A glutamate on a helix of the target, a CENP-V/GFA domain-containing protein from Pseudomonadota, lay within reach of all three binding loops (CDRs) of the starting nanobody. Every structure and every effect on binding described here came from computation, and none was measured.

Target sequence: MTDQIATGSCQCGKIRYSLLAPSRELHHCHCSMCRKCHASMFGTYATIQREYFLLEEGKEHLTTHLTTSDVHRHFCSGCGAHIYIDVDWEPDLVWFTPGTIDTGHPQHPVETERHIWVGSKNPLYSITGDLPKHEEFD

Starting nanobody: QVQLQESGGGLVQAGGSLRLSCAASAATFEFYIMGWYRQAPGKERAAAAAATSDGRTFAADSVKGRFTISRDNAKNTVYLQMNSLKPEDTAVYYCAAKERGSIEWKYWGQGTQVTVSS

The predicted pose of the binder on its target:
Amino acid sequence: MTDQIATGSCQCGKIRYSLLAPSRELHHCHCSMCRKCHASMFGTYATIQREYFLLEEGKEHLTTHLTTSDVHRHFCSGCGAHIYIDVDWEPDLVWFTPGTIDTGHPQHPVETERHIWVGSKNPLYSITGDLPKHEEFD
Amino acid sequence: QVQLQESGGGLVQAGGSLRLSCAASAATFEFYIMGWYRQAPGKERAAAAAATSDGRTFAADSVKGRFTISRDNAKNTVYLQMNSLKPEDTAVYYCAAKERGSIEWKYWGQGTQVTVSS
Repeated sequence: MTDQIATGSCQCGKIRYSLLAPSRELHHCHCSMCRKCHASMFGTYATIQREYFLLEEGKEHLTTHLTTSDVHRHFCSGCGAHIYIDVDWEPDLVWFTPGTIDTGHPQHPVETERHIWVGSKNPLYSITGDLPKHEEFD
Repeated sequence: QVQLQESGGGLVQAGGSLRLSCAASAATFEFYIMGWYRQAPGKERAAAAAATSDGRTFAADSVKGRFTISRDNAKNTVYLQMNSLKPEDTAVYYCAAKERGSIEWKYWGQGTQVTVSS
């Protein structure tokens, strides 16, 4: 019996990862940096302790982009899929992209799901549903 | 820093078993994540199994149910029990270690060849 609860990959399959524990939270970020980095109306991330985010293969295919001096965004050099973010001031945490999950579930507490930075939302998109909406990260 | 030495590789018939061992020279072995990677001819190196510092385990889908990682922190040793071996398991198997606060596998053994004949 193994402890992986989810697996994920980039679009081209060169980068693969597993989650070995439940994630702490999941959010939909509407800040302009997340929108632009993902070429999307928002970016979705879940937070996990670094030890439990296992990069199975493809580390050499990761490229890093800084959106601020402290925020490192890691994506596949071949297909562009964004895999995770880490930040200098939270060295023990990883924010991964649940949209890249292939099997399983992050197992985050459902009450942590929310929209953040909604003041920066793209006006072409209307948030629907009952999730909390935050003006900043929390 | 950390030196890793694999043993237990060799030639085995399909359906057979092997047990790999990896002895680690580390002052604080219990704080490391240990893993077994493999590299088949023409393929990139990929994780076969891993064990976190607190004992959580991972196995790749291709080996789940057949390979079992275990670690003995008192002996600074990690094992890979490989059962029901198939020709596609033929690869060089590497022991790897990383600090629990790192994404990158920093320490690697020299590798041991496992060959599974049909």

Numbered sequentially along each chain, without an antibody scheme, that glutamate was Glu51. Beyond it, the target strand carrying Leu54, Leu55 and Glu56 was hydrogen-bonded to the binder's framework residues Tyr37 and Ala47. CDR2 extended to the target's N-terminal loop, while CDR3 reached target Arg50, Lys59 and Tyr84. Each candidate was built on the best design so far and replaced it only if predicted to bind better.

## Candidate 1: I33L, R100K

Binder Ile33 in CDR1 and Arg100 in CDR3 both rested against target Glu51. As a result of I33L and R100K, predicted affinity increased, and both were carried forward. The new side chains still lay against that glutamate, so the contacts did not explain the gain.

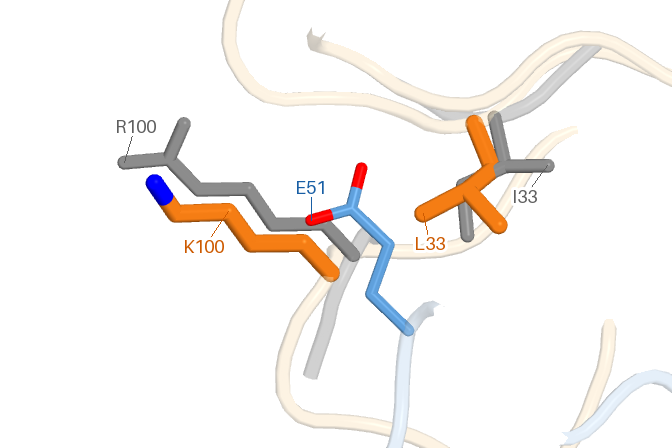
I33L and R100K beside target Glu51, with old side chains in gray, new ones in orange and target residues in blue. Dashes in these pictures mark polar contacts in a single prediction; only those that persist from model to model count as bonds in the text.

## Candidate 2: S53K, F58H, K100Y

Binder Ser53 hydrogen-bonded to target Glu51, which binder Lys100 also touched. Phe58 in CDR2 covered target Gln4, Ser18, Leu20, Leu54 and Glu56. In silico, the three substitutions greatly lowered affinity. No reliable binding geometry emerged. Histidine may have been too polar for the leucines, though any of the changes could have been responsible.

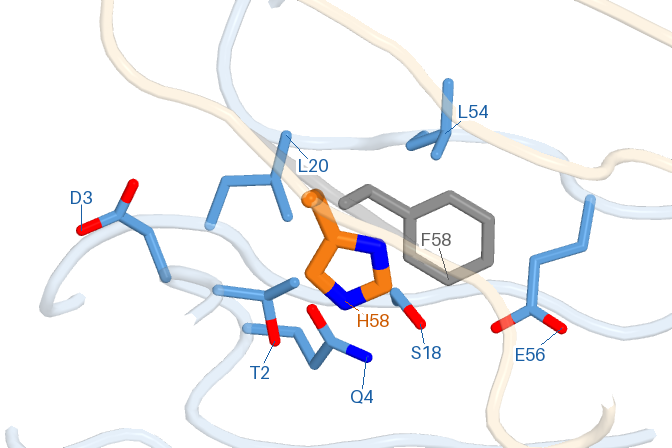
F58H overlaid on the earlier pose, among target Gln4, Ser18, Leu20, Leu54 and Glu56.

## Candidate 3: D54N, G55Y, R56T

In CDR2, Asp54 hydrogen-bonded to target Tyr52 and sat near the like charge of target Glu51, while Gly55 grazed target Asp3. Binder Arg56 lay against target Asp3 and Tyr52 and bonded to the Leu20 backbone. Predicted affinity for this variant fell sharply. The binder could not be placed with confidence, and any relief of charge repulsion was apparently outweighed.

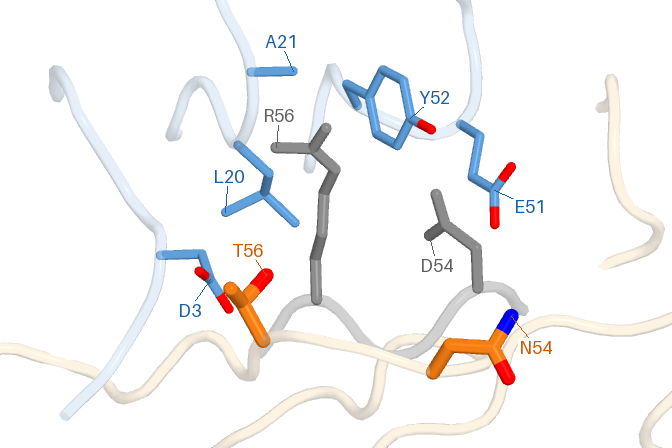
D54N and R56T overlaid on the earlier pose, with target Asp3, Leu20, Glu51 and Tyr52.

## Candidate 4: F58Q, E104W

Binder Phe58 occupied the patch around target Leu20 and Leu54, and Glu104 in CDR3 formed a salt bridge with target Lys59. Compared with the best design so far, the pair of substitutions was predicted to reduce affinity. The nanobody docked differently, with its Gln58 on target Asp88 and its Trp104 among target Val87, Trp89, Trp95 and Phe137. That hydrophobic contact seemingly did not repay the loss of the original arrangement.

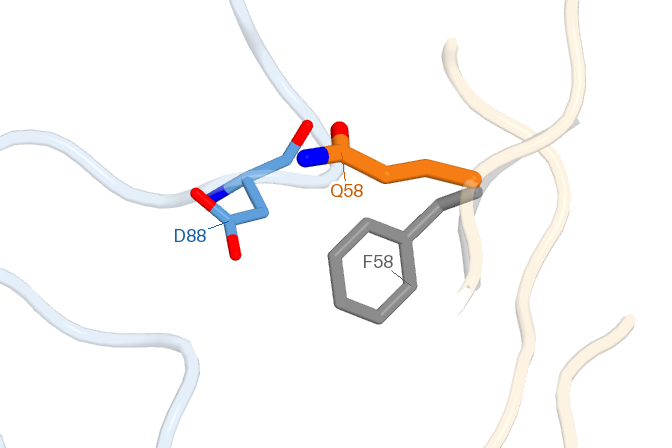
F58Q near target Asp88, with the old binder overlaid on the new pose.

## Candidate 5: D54Y, F58Y, S102D

Binder Asp54 bonded to target Tyr52, binder Phe58 covered the leucine patch, and Ser102 in CDR3 brushed target Arg50. With these substitutions, computed affinity decreased steeply. No dependable complex was obtained. Two tyrosines may have crowded CDR2, but their effect could not be separated from that of the new aspartate.

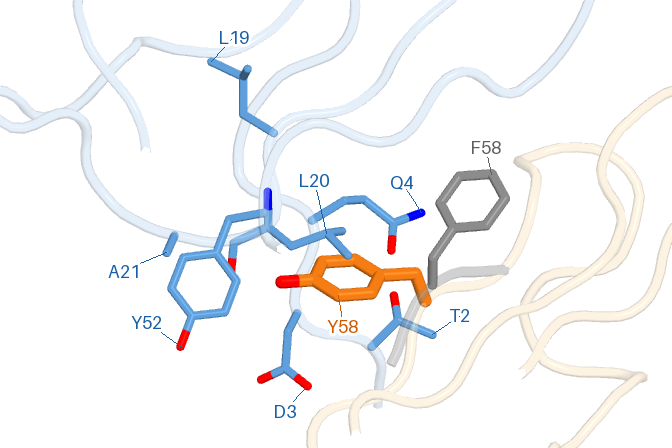
F58Y overlaid on the earlier pose, near target Asp3, Gln4, Leu20 and Tyr52.

## Candidate 6: S53Y, R56P

In CDR2, Ser53 bonded to target Glu51 and Arg56 to the backbone of target Leu20. In the calculation, S53Y and R56P lowered affinity severely. The binder took up another orientation, in which neither new residue held a consistent contact. Tyrosine is much bulkier than serine and proline cannot donate a hydrogen bond, so either could have unseated the loop.

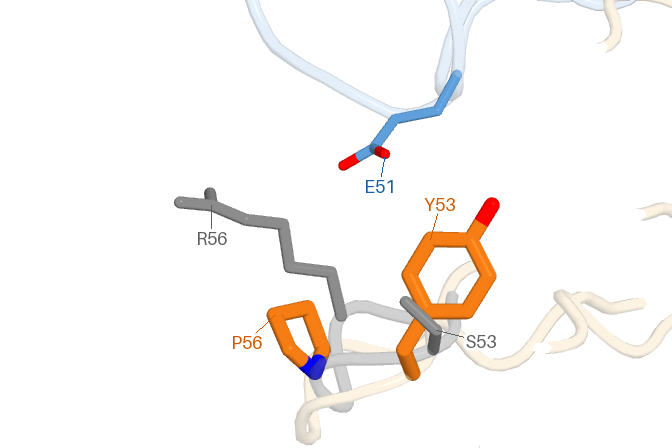
S53Y and R56P with target Glu51, the old binder overlaid on the new pose.

## Candidate 7: K98R

Lys98 in CDR3 scarcely reached target Phe53. Predicted affinity for the K98R variant went up, and the substitution was kept. The arginine hydrogen-bonded to the backbone of target Arg50 and Phe53. Its longer side chain probably brought donors to carbonyl groups that lysine had missed in this design.

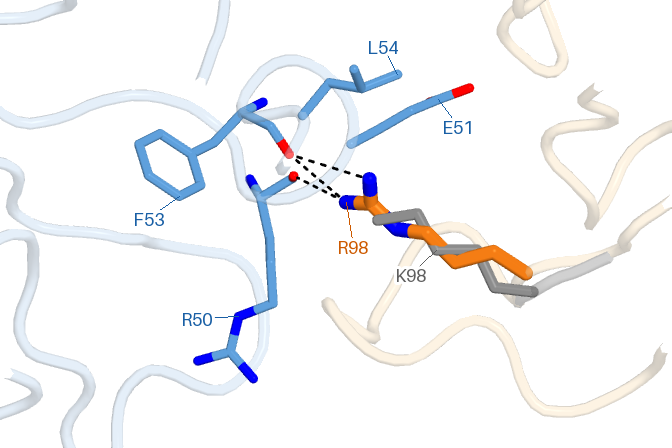
K98R beside target Arg50, Glu51, Phe53 and Leu54.

## Candidate 8: G55A, G101F

Binder Gly55 made only glancing contact with target Asp3, as did binder Gly101 with target Arg50 and Pro91. Relative to the best design so far, the two substitutions were predicted to reduce affinity greatly. The new Phe101 met target Asp92, but binder Glu44 lost its packing against target His61, and binder Ile103 came away from target Arg50. One or both glycines may have permitted a loop shape that these replacements disturbed.

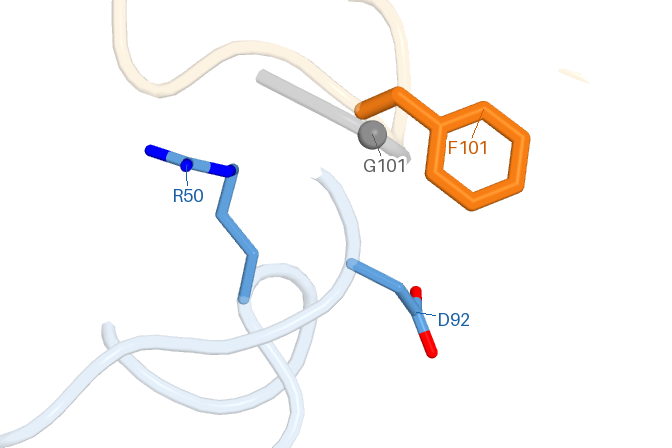
G101F with target Arg50 and Asp92.

## Candidate 9: R98T

Binder Arg98 bonded to the target backbone at Arg50 and Phe53. As a result of R98T alone, modelled affinity dropped sharply. The complex no longer had a well-defined geometry. Threonine, short and uncharged, presumably could not reach those carbonyls.

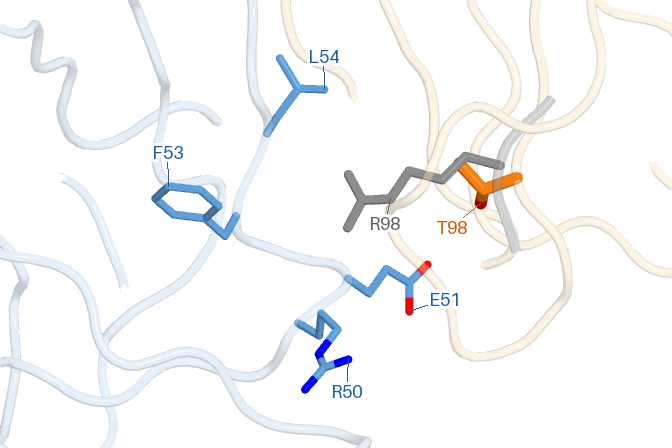
R98T overlaid on the earlier pose, with target Arg50, Glu51, Phe53 and Leu54.

## Candidate 10: L33V, E104D, W105F

Binder Leu33 touched target Glu51. In CDR3, Glu104 by now only skimmed target Lys59, and Trp105 had little contact with target Leu54 and Leu55. In silico, the substitutions raised affinity, and all three were retained.

Binder Val33 stayed against target Glu51, binder Asp104 formed a salt bridge with target Lys59, and binder Phe105 settled on target Leu54. Binder Arg98 also gained a bond to the backbone of target Glu51. Smaller side chains may have let CDR3 sit closer, though none could be credited individually.

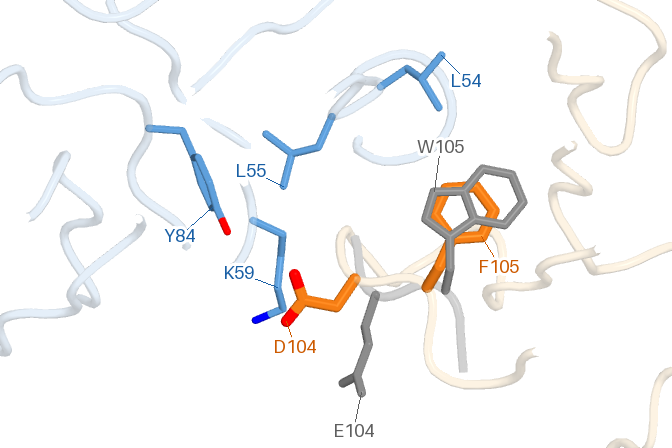
E104D and W105F with target Leu54, Leu55, Lys59 and Tyr84.

## Candidate 11: S53K, R56E, I103P

Binder Ser53 bonded to target Glu51, and binder Arg56 engaged target Asp3, Leu20, Ala21 and Tyr52. Ile103 in CDR3 nestled among target Arg50, Phe53, Leu55, Tyr84 and Val94. Predicted affinity for the variant went far down. No convincing placement was found. A negative charge beside target Asp3 and lost hydrophobic packing were both plausible causes, and S53K could not be excluded.

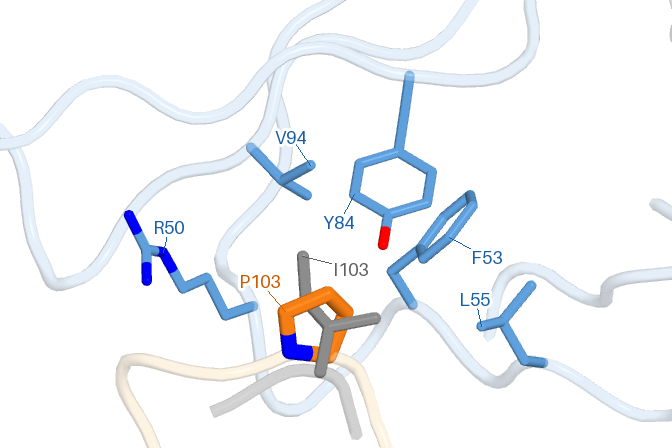
I103P overlaid on the earlier pose, among target Arg50, Phe53, Leu55, Tyr84 and Val94.

## Candidate 12: D54S, F58W

Binder Asp54 bonded to target Tyr52, while binder Phe58 lay over target Leu20, Leu54 and their polar neighbours. Against the best design so far, these substitutions were predicted to weaken binding greatly. Yet the serine kept the tyrosine bond and made a backbone bond to target Glu51, and the tryptophan covered the same patch while bonding to target Gln4 and Ser18. The contacts did not account for the loss.

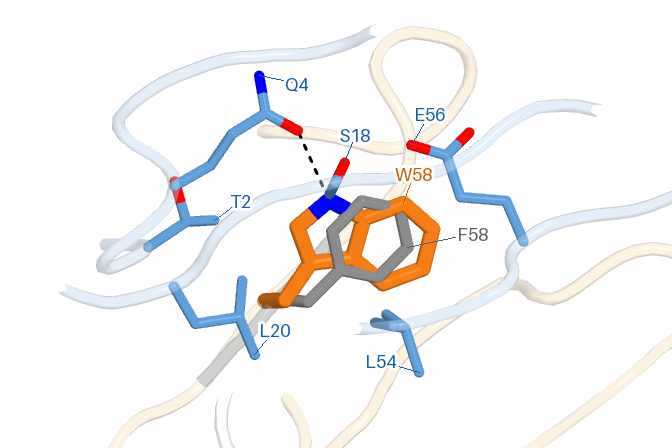
F58W among target Gln4, Ser18, Leu20, Leu54 and Glu56.

## Candidate 13: R56D

Binder Arg56 lay against target Asp3, Ala21 and Tyr52 and bonded to the Leu20 backbone. As a result of R56D, computed affinity decreased steeply. The aspartate gave up those partners for target Thr2, and neighbouring binder Thr57 lost its backbone hydrogen bonds to target Asp3. A short acidic side chain probably failed to span the gap and also repelled that aspartate.

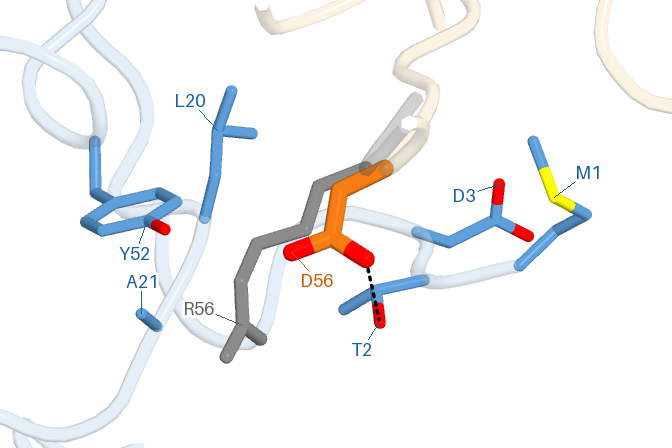
R56D with target Thr2, Asp3, Leu20, Ala21 and Tyr52.

## Candidate 14: R98K, G101Y

Binder Arg98 bonded to the backbone of target Arg50, Glu51 and Phe53, and the backbone of binder Gly101 bonded to target Arg50. In silico, the pair left affinity about the same, and it was not adopted. Both new residues bonded to target Arg50, while binder Ile103 exchanged target Leu55 for Asp86. Since position 101 accepted an aromatic ring here, suspicion in candidate 8 shifted toward G55A, although both the ring and the background differed.

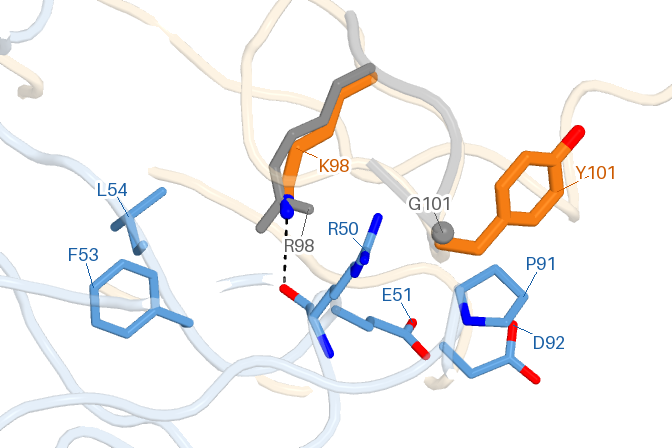
R98K and G101Y with target Arg50, Glu51, Phe53, Pro91 and Asp92.

## Candidate 15: T57K, F58N, D104E

Binder Thr57 held target Asp3 through its backbone, binder Phe58 covered the leucine patch, and binder Asp104 paired with target Lys59. Predicted affinity for this variant fell by a wide margin. The backbone bonds and salt bridge survived, but the new Asn58 lost target Leu54 while bonding to target Gln4, Ser18 and Glu56. Binder Ala50 also left that leucine. Polar bonds seemed a poor exchange for hydrophobic cover, though F58N was not tested alone.

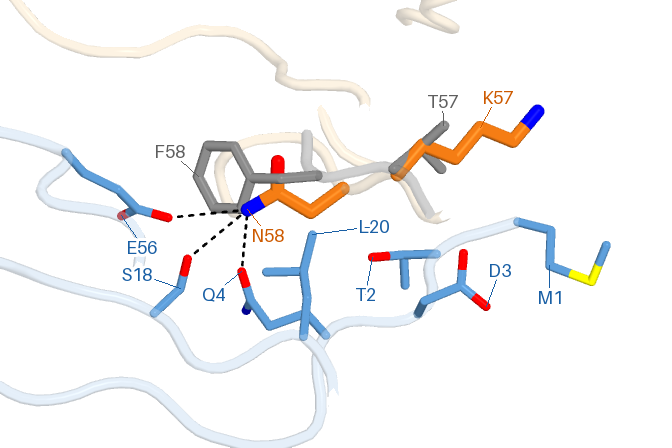
T57K and F58N with target Asp3, Gln4, Ser18, Leu20 and Glu56.

## Candidate 16: R98K

Binder Arg98, bonded to the backbone of target Arg50, Glu51 and Phe53, was this time changed alone. Compared with the best design so far, R98K was predicted to roughly preserve affinity, and arginine stayed. The lysine bonded to the backbone of target Arg50 and Phe53, as it had not before candidate 7. The intervening substitutions may have brought these carbonyls within its reach.

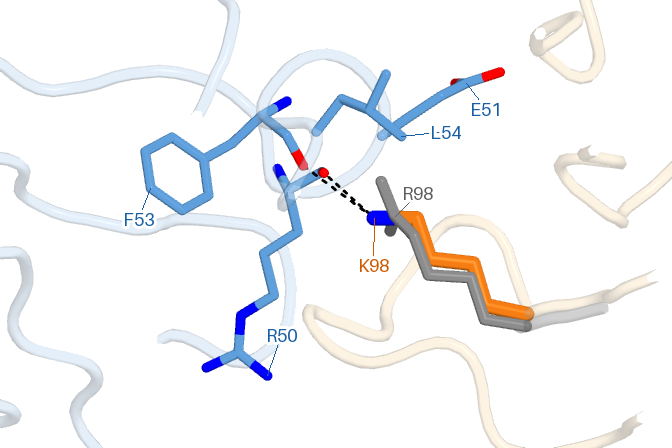
R98K beside target Arg50, Glu51, Phe53 and Leu54.

## Candidate 17: S53N, R98P, F105L

Binder Ser53 and Arg98 bonded to the target at and around Glu51, and binder Phe105 rested on target Leu54. With these substitutions, expected affinity decreased drastically. The binder's position became uncertain. Proline could not have supplied arginine's hydrogen bonds, which fitted the result for R98T, but the other changes may have contributed.

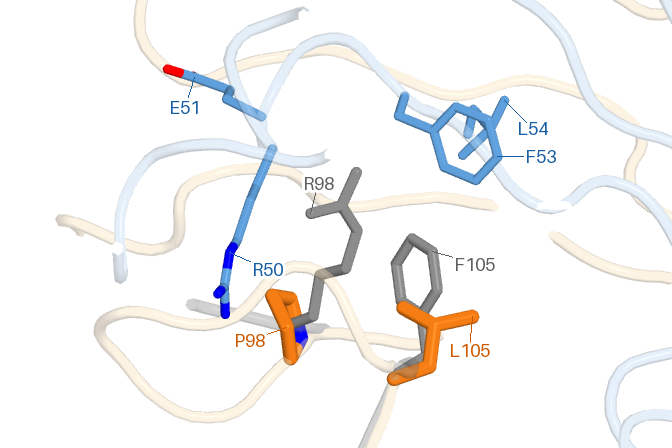
R98P and F105L overlaid on the earlier pose, with target Arg50, Glu51, Phe53 and Leu54.

## The final design and the target's preferences

Candidate 10 was the best overall and was predicted to bind far better than the starting nanobody, from which it differed by I33V, K98R, R100K, E104D and W105F. Its interface was modelled with confidence.

Final sequence: QVQLQESGGGLVQAGGSLRLSCAASAATFEFYVMGWYRQAPGKERAAAAAATSDGRTFAADSVKGRFTISRDNAKNTVYLQMNSLKPEDTAVYYCAAREKGSIDFKYWGQGTQVTVSS

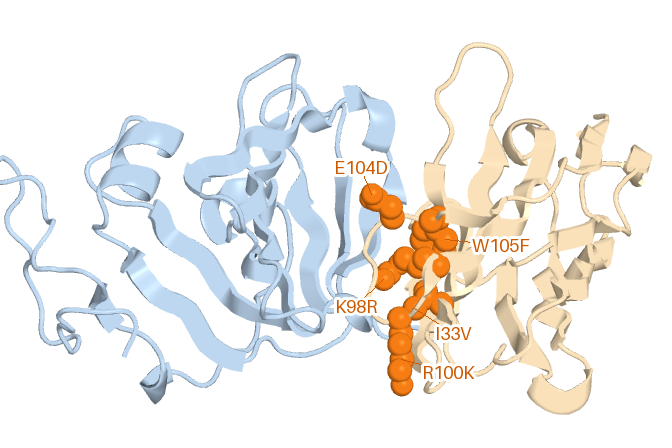
The whole final complex, with the target in pale blue, the binder in pale orange and side chains that differ from the start as orange spheres.

The predictions favored a long, positively charged donor at binder position 98, able to reach the target backbone around Glu51. Arginine served, lysine matched it only in the later design, and threonine fared far worse. Elsewhere in CDR3, the favored design placed Ile103 in a largely hydrophobic hollow, Asp104 opposite target Lys59 and Phe105 on target Leu54. The last two were supported only as parts of a group, as were binder Val33 and Lys100 beside target Glu51.

In CDR2, the predictions favored the original residues: a small hydroxyl at position 53 for target Glu51, arginine at 56 and backbone pairing at 57 for target Asp3, and phenylalanine at 58 over target Leu20 and Leu54. Every candidate that altered this loop lost predicted affinity, although only R56D isolated a single position. The results argued against an acid at binder position 56, a short side chain at 98 and, less directly, prolines at contact positions or any replacement of binder Gly55 or Phe58, even one that added hydrogen bonds.